# An antibody Fv against an acyl carrier protein

A methionine on a helix of the acyl carrier protein from Nocardia tengchongensis lay where the heavy and light chains of a designed antibody Fv met the target. All the structures described here, and every gain or loss of binding, were estimated by computation rather than measured.

Target sequence: MIAESVAAETVTRHLGAVLGIDPAAIDPGAALVALPGAESLRLMESLVRIEDELGVELIAQDEQLLMVRTVGDLVGLVVRTGAPA

Starting Fv: VH: QVQLVQSGAEVKKPGASVKVSCKASGYSDAPYVIHWVRQAPGQGLEWMGTIIPHLGYTNYAQKFQGRVSMTRDTSTSTVYMELSSLRYEDTAVYYCARIDFNPVADSPFVVTPKNDYWGQGTLVTVSS VL: QSVLTQPASVSGSPGQSITISCTGTSSDIGDRYYVSWYQQHPGKAPKLMIYEDSKRPSGVSSRFSGSKSGNTASLTISGLQAEDEADYYCFSERIFSGIVFGGGTKLTVL

Folding the sequences together gives this model.
Amino acid sequence: MIAESVAAETVTRHLGAVLGIDPAAIDPGAALVALPGAESLRLMESLVRIEDELGVELIAQDEQLLMVRTVGDLVGLVVRTGAPA
Amino acid sequence: QVQLVQSGAEVKKPGASVKVSCKASGYSDAPYVIHWVRQAPGQGLEWMGTIIPHLGYTNYAQKFQGRVSMTRDTSTSTVYMELSSLRYEDTAVYYCARIDFNPVADSPFVVTPKNDYWGQGTLVTVSS
Amino acid sequence: QSVLTQPASVSGSPGQSITISCTGTSSDIGDRYYVSWYQQHPGKAPKLMIYEDSKRPSGVSSRFSGSKSGNTASLTISGLQAEDEADYYCFSERIFSGIVFGGGTKLTVL
Repeated sequence: MIAESVAAETVTRHLGAVLGIDPAAIDPGAALVALPGAESLRLMESLVRIEDELGVELIAQDEQLLMVRTVGDLVGLVVRTGAPA
Repeated sequence: QVQLVQSGAEVKKPGASVKVSCKASGYSDAPYVIHWVRQAPGQGLEWMGTIIPHLGYTNYAQKFQGRVSMTRDTSTSTVYMELSSLRYEDTAVYYCARIDFNPVADSPFVVTPKNDYWGQGTLVTVSS
Repeated sequence: QSVLTQPASVSGSPGQSITISCTGTSSDIGDRYYVSWYQQHPGKAPKLMIYEDSKRPSGVSSRFSGSKSGNTASLTISGLQAEDEADYYCFSERIFSGIVFGGGTKLTVL
């Protein structure tokens, strides 16, 4: 399990970097598709960056990934990852 | 319209490696991935792995993990699939396929194909 | 890697309609995963005929239709013609995490 504060910081930092927005301005309740500059490959790039930094498998969790809607949902997935399916 | 041209047929001995190229021409600005799929004589299609050329991200089928490597050269719009430690059962036609997506509005990670572009296939024969 | 279940072969006469089934588990198909159908003539690469369970790409005849109910997808070809003789594959595309394939169905037009 990854600590929530670490997951939240890492998620918002990579979303900010990929989308060109201030990580501090990213609301946990925000829909990922509604973030400025969001599109499928940019959001996928943020997943790859998070996986590389934290050593987790997000893309392989495809059933759980399909349920992700908000920034907070993605943070929750990062916290839960690393547990065997 | 995108076209994919693959490298020519190859004959290899067991234990060798083969590297197949897949070069894109034409333009599409849709988000996409490249799948590598093979088809043994008289058999169905078998997924080998996927590369996202923009990111260099790869995902390999478990069956091929450790024997397959997918790479890209973005300057030439070319992707490569290398299969090592070849066996007789690796005799097949190897296809690259580009899949362009329609993003689904409700979820950032649910996508569906919009268009597909297939290379012509590369016959790799593994023979003594 | 799992395989979606298709009949090995089907046949029909010119002008008939036929249906090819594709069955998996809820982890393969279900509500979350769209099914695509591909046609392959001998010696040729596959061609997308149906995507998102029931949609046709531009240039694909309206004789081809797709549907999905539960864990089973279906491709229906109406008004069979000689050129419809080919192999047909269903895919459950997960695009980023891989592909789940059907084993293929050979359609013979008699």

Numbering runs sequentially along each chain and follows no antibody scheme. Binder residues are marked heavy or light, and all others belong to the target.

The methionine, Met44, touched heavy Leu55 and light Phe96. Heavy Pro108 and Phe109, in CDR-H3, covered a hydrophobic patch that included Leu32, Val33, Leu43 and Leu47, while the light chain faced Asp62 and Leu66. Each mutant was built on the current lead and compared with it.

## The light chain at Asp62

The first mutation, light Arg94Tyr, replaced a CDR-L3 arginine that formed a salt bridge with Asp62. With it, predicted binding came out stronger than for the starting design, and the mutant became the current lead. The tyrosine lay against both Asp62 and Leu66, and heavy Pro108 gained contact with Val68 and Arg69. An exposed salt bridge competes with water, so a ring covering nonpolar surface may have been worth more.

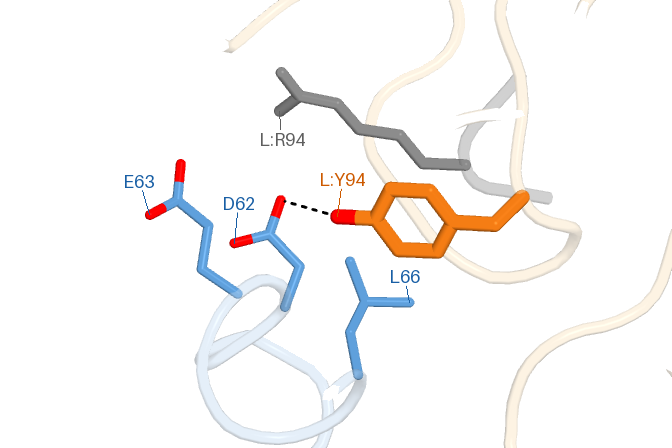
Light Arg94Tyr is shown with the old side chain in gray, the new one in orange, and target Asp62, Glu63 and Leu66 in blue. In every panel, a dashed line is a polar contact in that particular model; the text follows the consensus of the predictions, so the two can differ.

Heavy Pro31Thr/Pro103Ala came with light Ser97Thr/Gly98Asn. Heavy Pro31 had rested on Leu41, heavy Pro103 had grazed Ser40, and light Ser97 had met Asp62, while light Gly98 had no steady partner. The combination was likely a setback. Light Asn98 hydrogen-bonded to Asp62, but the other new side chains only brushed the target, and heavy Leu55 left Met44. Looser packing may have outweighed the new bond.

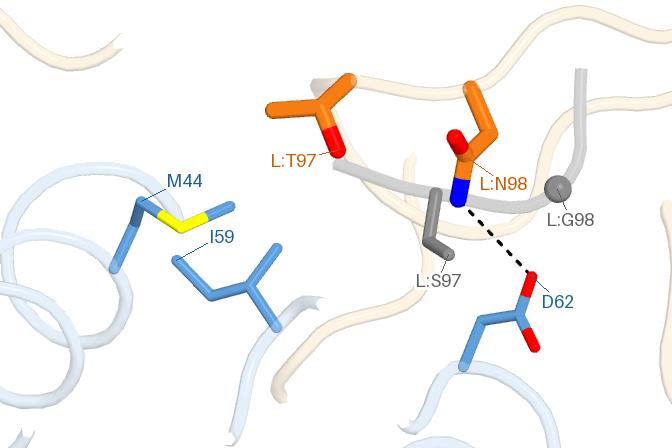
Light Ser97Thr/Gly98Asn is shown near target Met44, Ile59 and Asp62, with the old binder laid onto the new pose.

## CDR-H3, the hydrophobic patch and Arg69

The next mutant joined heavy Ile52Pro/Ser107Phe/Phe109Tyr to light Phe96Leu. Heavy Ile52 had skimmed Leu41 and Met44, heavy Ser107 had hydrogen-bonded to Arg69, and light Phe96 had covered Met44. Heavy Phe109 had sat among Leu32, Leu43, Leu47, Leu65 and Val68. Introducing these mutations gave a steep decline in predicted binding. No reliable pose emerged, so contacts could not explain it. Burying a hydroxyl among leucines or forcing proline into CDR-H2 could each have been costly.

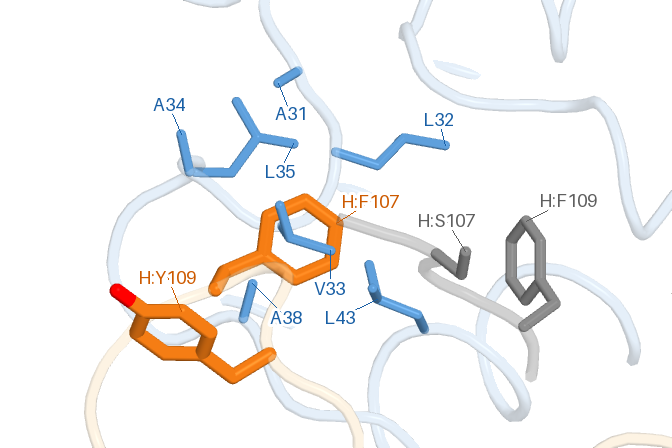
Heavy Phe109Tyr/Ser107Phe is laid onto the earlier design's pose, near target residues including Leu32, Val33 and Leu43.

Heavy Tyr57Leu/Pro108Ala was combined with light Tyr33Ile/Tyr94Arg. Heavy Tyr57 had touched Val48 and Ile59, and heavy Pro108 had fitted against Leu32, Val33, Val68 and Arg69. Both light tyrosines had met Leu66, with light Tyr94 also on Asp62. This mutant's modelled affinity decreased sharply. Light Ile33 kept Leu66 and the salt bridge returned, but heavy Leu57 retained only Ile59 and heavy Ala108 only Leu32. The smaller side chains probably added to the cost of undoing the first mutation.

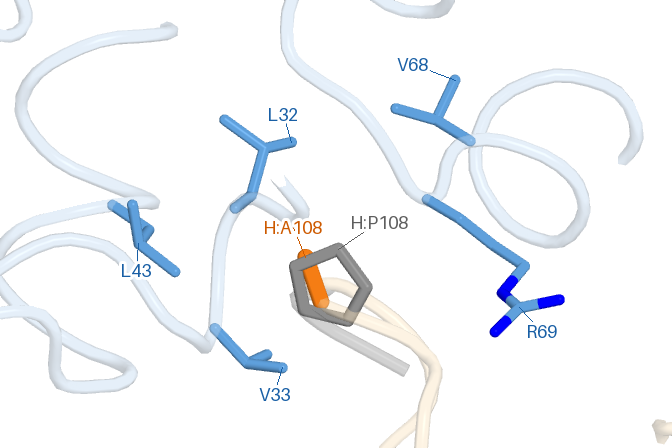
Heavy Pro108Ala is shown with target Leu32, Val33, Leu43, Val68 and Arg69.

Heavy Asp106Glu lengthened a residue that made a backbone hydrogen bond to Arg69. When it was applied, computed binding went down. The glutamate merely brushed Val33, the bond disappeared, and heavy Pro108 and Val110 lost Val68 and Leu66, respectively. Since the charge was unchanged, a disturbed loop was the likelier cause.

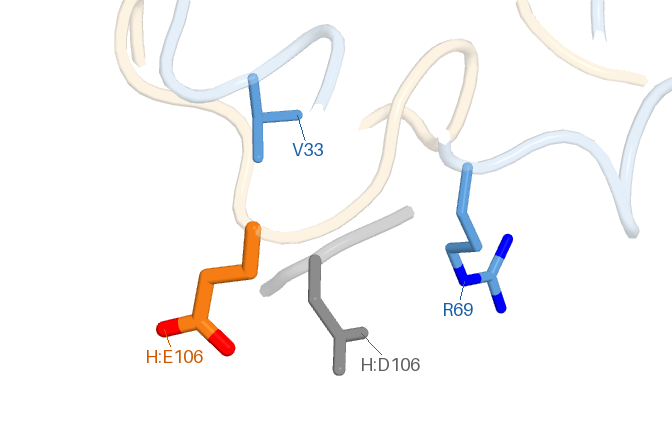
Heavy Asp106Glu is shown beside target Val33 and Arg69.

Heavy Ala30Asp/Asp106Pro/Pro108Asp with light Tyr94Arg altered the Arg69 bonding position, the proline on the patch and the ring over Asp62 and Leu66. Heavy Ala30 had made no steady contact. Predicted binding came out far weaker than for the current lead. The salt bridge re-formed, but heavy Pro106 lacked the bond to Arg69, and heavy Asp108 only grazed Leu66 and Arg69. A carboxylate is expensive to bury against nonpolar side chains, which plausibly contributed.

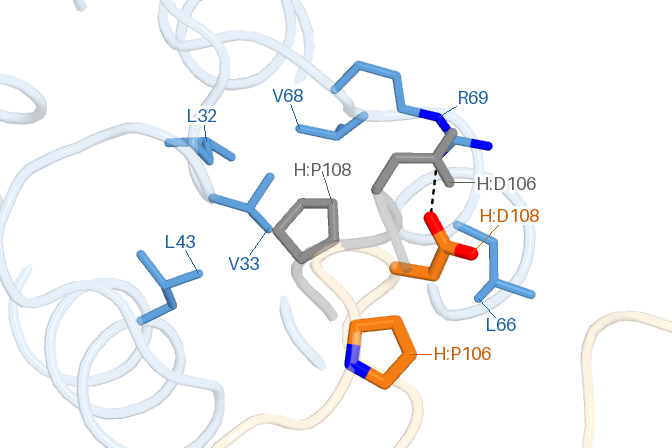
Heavy Pro108Asp/Asp106Pro is shown with target residues including Leu32, Val33, Leu66 and Arg69.

Heavy Asp106Trp placed a large aromatic group at the position bonded to Arg69. It was predicted to be a step backward. The tryptophan lay against Arg69 without the backbone bond, and heavy Pro108 traded Val68 and Arg69 for Leu43. As with glutamate, a larger side chain seemed to change how the loop sat.

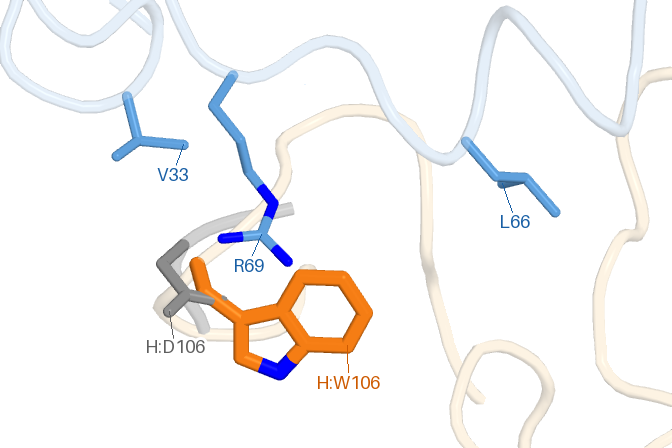
Heavy Asp106Trp is shown near target Val33, Leu66 and Arg69.

Heavy Phe109Gly with light Tyr94Arg removed both the ring in the hydrophobic patch and the ring over Asp62 and Leu66. Introducing the pair brought a decline in expected binding. The glycine made only glancing contact with Leu65, the arginine paired with Asp62 again, and heavy Asp106 lost its bond to Arg69. Uncovering the patch probably hurt, but the arginine was already the less favored residue, so the phenylalanine's share remained unknown.

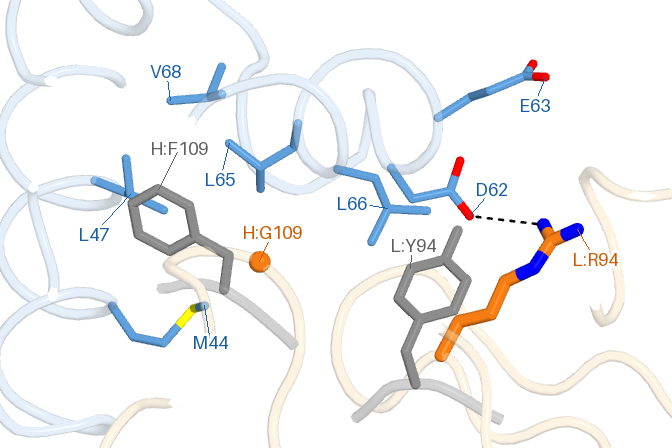
Heavy Phe109Gly and light Tyr94Arg are shown with target residues including Leu47, Asp62, Leu65 and Leu66.

## CDR-H2 on the Met44 helix

Heavy Leu55Asn put a polar side chain of similar size where leucine had lain across Met44 and Glu45. The mutant's predicted affinity decreased. The asparagine hydrogen-bonded to Glu45 but gave up Met44, although heavy Ile52 and Tyr57 now reached it. Nonpolar contact from this position appeared more useful than a hydrogen bond.

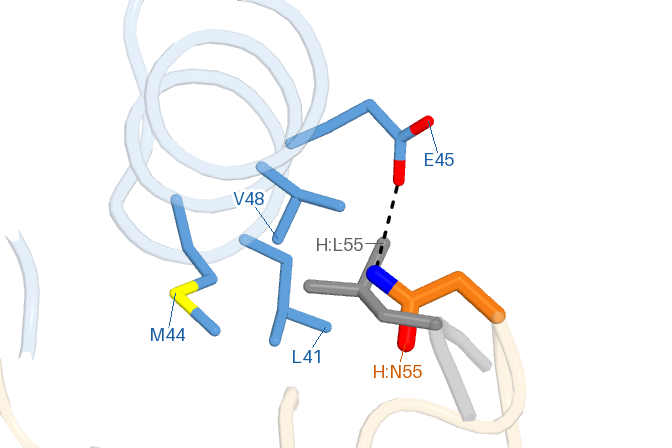
Heavy Leu55Asn is shown against target Leu41, Met44, Glu45 and Val48.

## The flanks of CDR-H3

Heavy Asp106Gly/Val110Lys changed the residue bonded to Arg69 and a valine resting on Leu66. When the pair was applied, computed binding went up, and this mutant became the current lead. Glycine kept the backbone bond that glutamate, proline and tryptophan had lost. Lysine still lay on Leu66, presumably through its hydrocarbon stem, and heavy Phe109 gained Met44. The backbone at heavy 106 thus seemed to matter more than its charge, although neither mutation was tested alone.

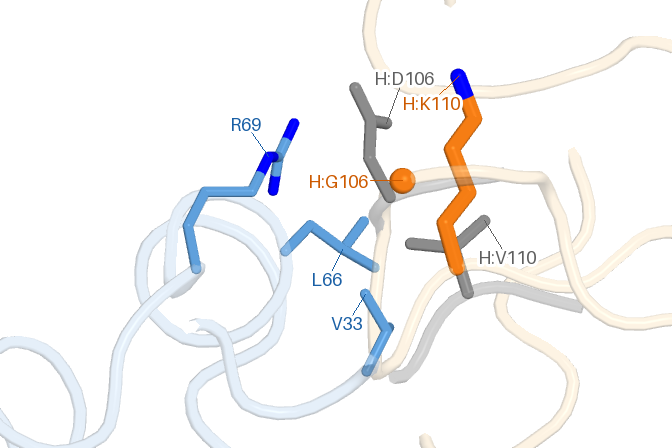
Heavy Asp106Gly/Val110Lys is shown with target Val33, Leu66 and Arg69.

Heavy Ser28Thr/Pro103Thr/Pro113Ile was paired with light Glu93Gln. Of the old residues, heavy Pro103 had grazed Ser40, and the rest had no steady target contact. Modelled binding came out stronger than for the current lead, so all four mutations were carried forward. Heavy Thr103 settled onto Ser40, and heavy His54 replaced heavy Phe101 against Leu41. The closer fit at Ser40 may have helped, but the other mutations, still out of contact, could have acted through loop shape.

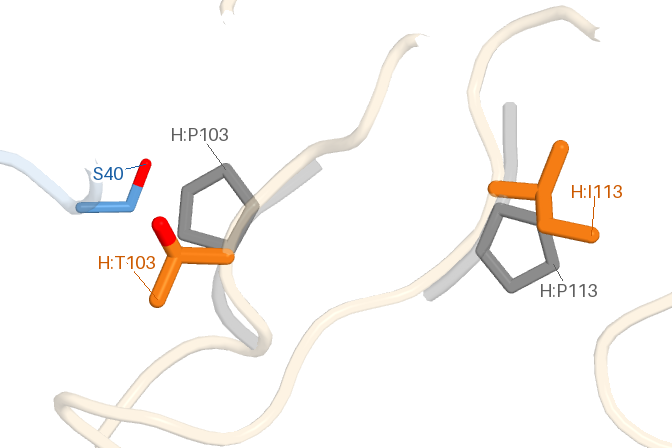
Heavy Pro103Thr/Pro113Ile is shown with target Ser40.

## CDR-H2 and the light-chain loops

Heavy His54Tyr/Tyr57Leu/Ser107Asp came with light Ser97Phe. Heavy His54 had touched Leu41, heavy Tyr57 had covered Val48 and Ile59, and heavy Ser107 had skimmed Val33, Leu66 and Arg69. Light Ser97 had nestled against Ile59 and Ala60 while hydrogen-bonding to Asp62. The set was likely a large setback. Heavy Tyr54 added a hydrogen bond to Glu45, but heavy Leu57 scarcely reached its partners and light Phe97 kept only Ile59. Those losses around Ile59 and Asp62 may have dominated.

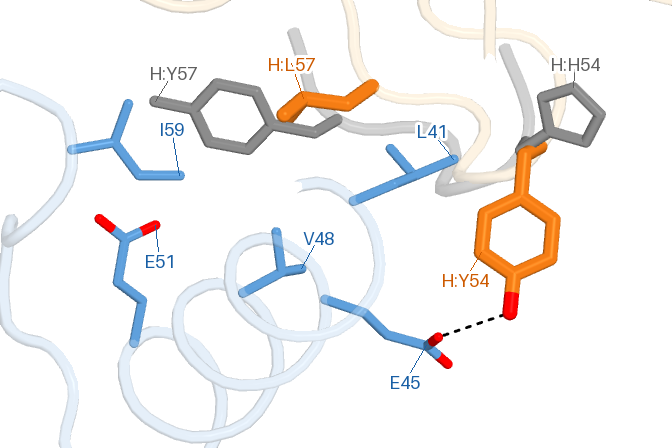
Heavy His54Tyr/Tyr57Leu is shown with target Leu41, Glu45, Val48, Glu51 and Ile59.

Heavy Leu55Val accompanied light Arg32Leu/Tyr33Asp/Tyr94Ile. Heavy Leu55 had spanned Met44 and Glu45, and light Arg32 had touched Glu63. Both light tyrosines had covered Asp62 and Leu66, with light Tyr33 hydrogen-bonding to the aspartate and light Tyr94 reaching Leu65. Introducing these mutations produced a decline in predicted binding. Light Leu32 found Leu66 and Met67, but light Asp33 made no steady contact, light Ile94 kept only Asp62, and heavy Val55 exchanged Met44 for Val48. Lost aromatic packing and a new negative charge near an acidic surface were both plausible causes.

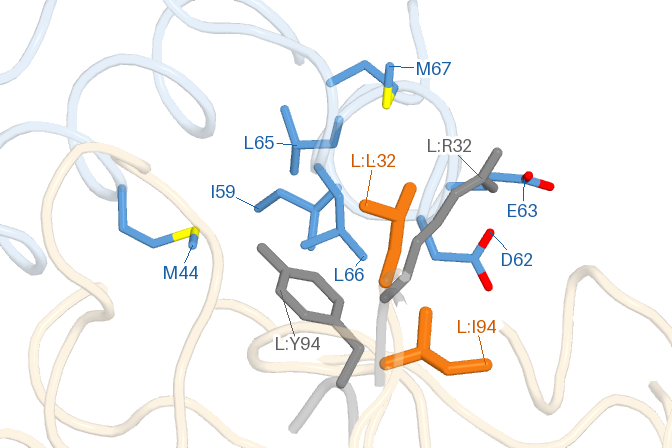
Light Tyr94Ile/Arg32Leu is shown with target residues including Asp62, Glu63, Leu65, Leu66 and Met67.

## CDR-H3 against Leu32 and Val33

Heavy Pro108Phe with light Ser97Phe replaced the proline fitted against Leu32, Val33, Val68 and Arg69 and the serine bonded to Asp62. The mutant's computed affinity decreased greatly. Heavy Phe108 left Val68 and Arg69 for Leu43, which heavy Phe109 lost, while light Phe97 touched Met44 and Ile59 without bonding to Asp62. Either ring may have been too bulky for its place.

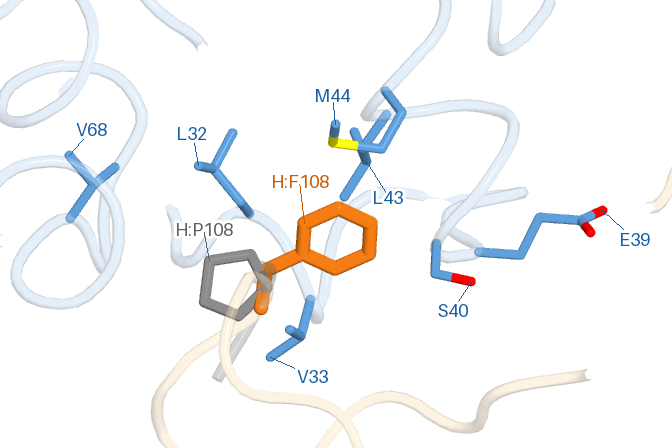
Heavy Pro108Phe is shown with target residues including Leu32, Val33, Leu43 and Val68.

Heavy Pro108Trp changed that same proline alone. When it was applied, predicted binding went down steeply. The tryptophan touched Leu32, Val33, Leu43, Leu47 and Val68 and hydrogen-bonded to the Val68 backbone. However, the pose shifted, heavy Phe109 lost Leu32 and Leu43, and heavy Leu55 lost Met44. The large ring apparently made its contacts at the expense of the surrounding fit.

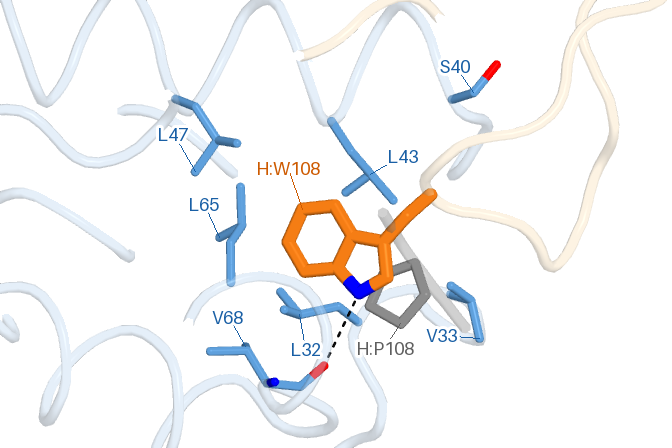
Heavy Pro108Trp is shown with target residues including Leu32, Leu43, Leu47 and Val68.

Heavy Pro31Leu/Pro108Ala with light Tyr94Val/Ser97Leu altered the prolines on Leu41 and the hydrophobic patch, together with two partners of Asp62. Expected binding came out far weaker than for the current lead. Heavy Leu31 held Leu41, but heavy Ala108 again kept only Leu32. Light Val94 lost Leu65, and neither light Leu97 nor light Tyr33 hydrogen-bonded to Asp62. Losses on both chains probably added together.

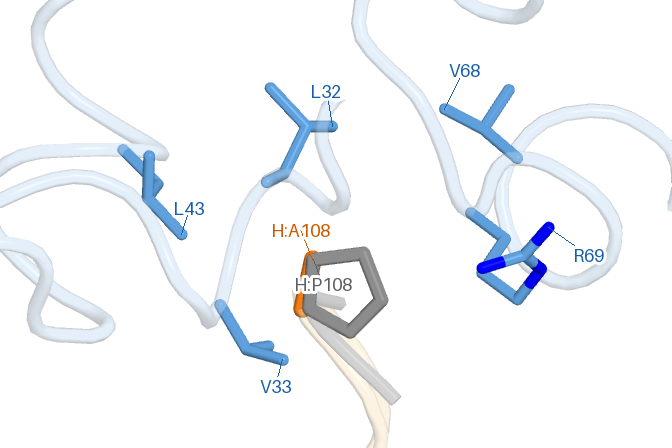
Heavy Pro108Ala is shown beside target Leu32, Val33, Leu43, Val68 and Arg69.

## The whole interface

The best design carried heavy Ser28Thr/Pro103Thr/Asp106Gly/Val110Lys/Pro113Ile and light Glu93Gln/Arg94Tyr. It was predicted to bind far better than the starting Fv, with a confidently modelled interface.

Final Fv: VH: QVQLVQSGAEVKKPGASVKVSCKASGYTDAPYVIHWVRQAPGQGLEWMGTIIPHLGYTNYAQKFQGRVSMTRDTSTSTVYMELSSLRYEDTAVYYCARIDFNTVAGSPFKVTIKNDYWGQGTLVTVSS VL: QSVLTQPASVSGSPGQSITISCTGTSSDIGDRYYVSWYQQHPGKAPKLMIYEDSKRPSGVSSRFSGSKSGNTASLTISGLQAEDEADYYCFSQYIFSGIVFGGGTKLTVL

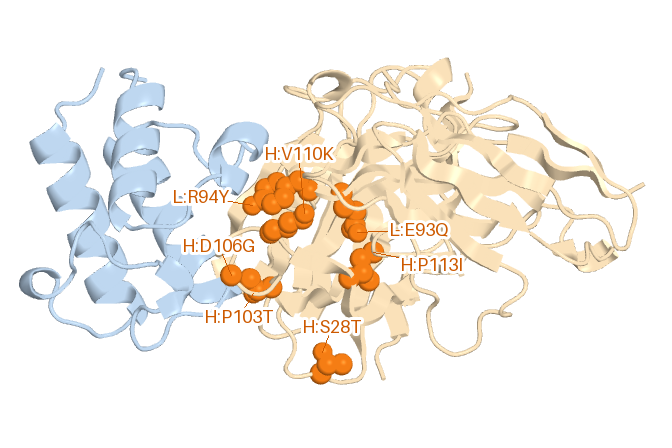
The final complex is shown with the target in pale blue, the binder in pale orange, and side chains that differ from the start as orange spheres.

On the hydrophobic patch, the predictions favored a compact proline at heavy 108 beside a phenylalanine at heavy 109. Every mutant that replaced the proline fared far worse, although only tryptophan was tested alone. At heavy 106 they favored glycine or aspartate, which allowed the backbone bond to Arg69. Along the Met44 helix, leucine was preferred to asparagine at heavy 55, and the best design kept aromatic rings at heavy 57 and light 96. It also placed heavy Thr103 on Ser40 and heavy Lys110 on Leu66, though their separate contributions were unknown.

Around Asp62 and Leu66, the predictions favored tyrosine over a salt-bridging arginine at light 94. Combined mutants also suggested keeping light Tyr33 and the small light Ser97 as hydrogen-bond donors to Asp62. The changes to avoid were added bulk at heavy 106 or 108 and, less certainly, polar groups on the hydrophobic patch or large nonpolar side chains at light 97. A new hydrogen bond repeatedly failed to raise predicted binding when existing packing was lost along with it.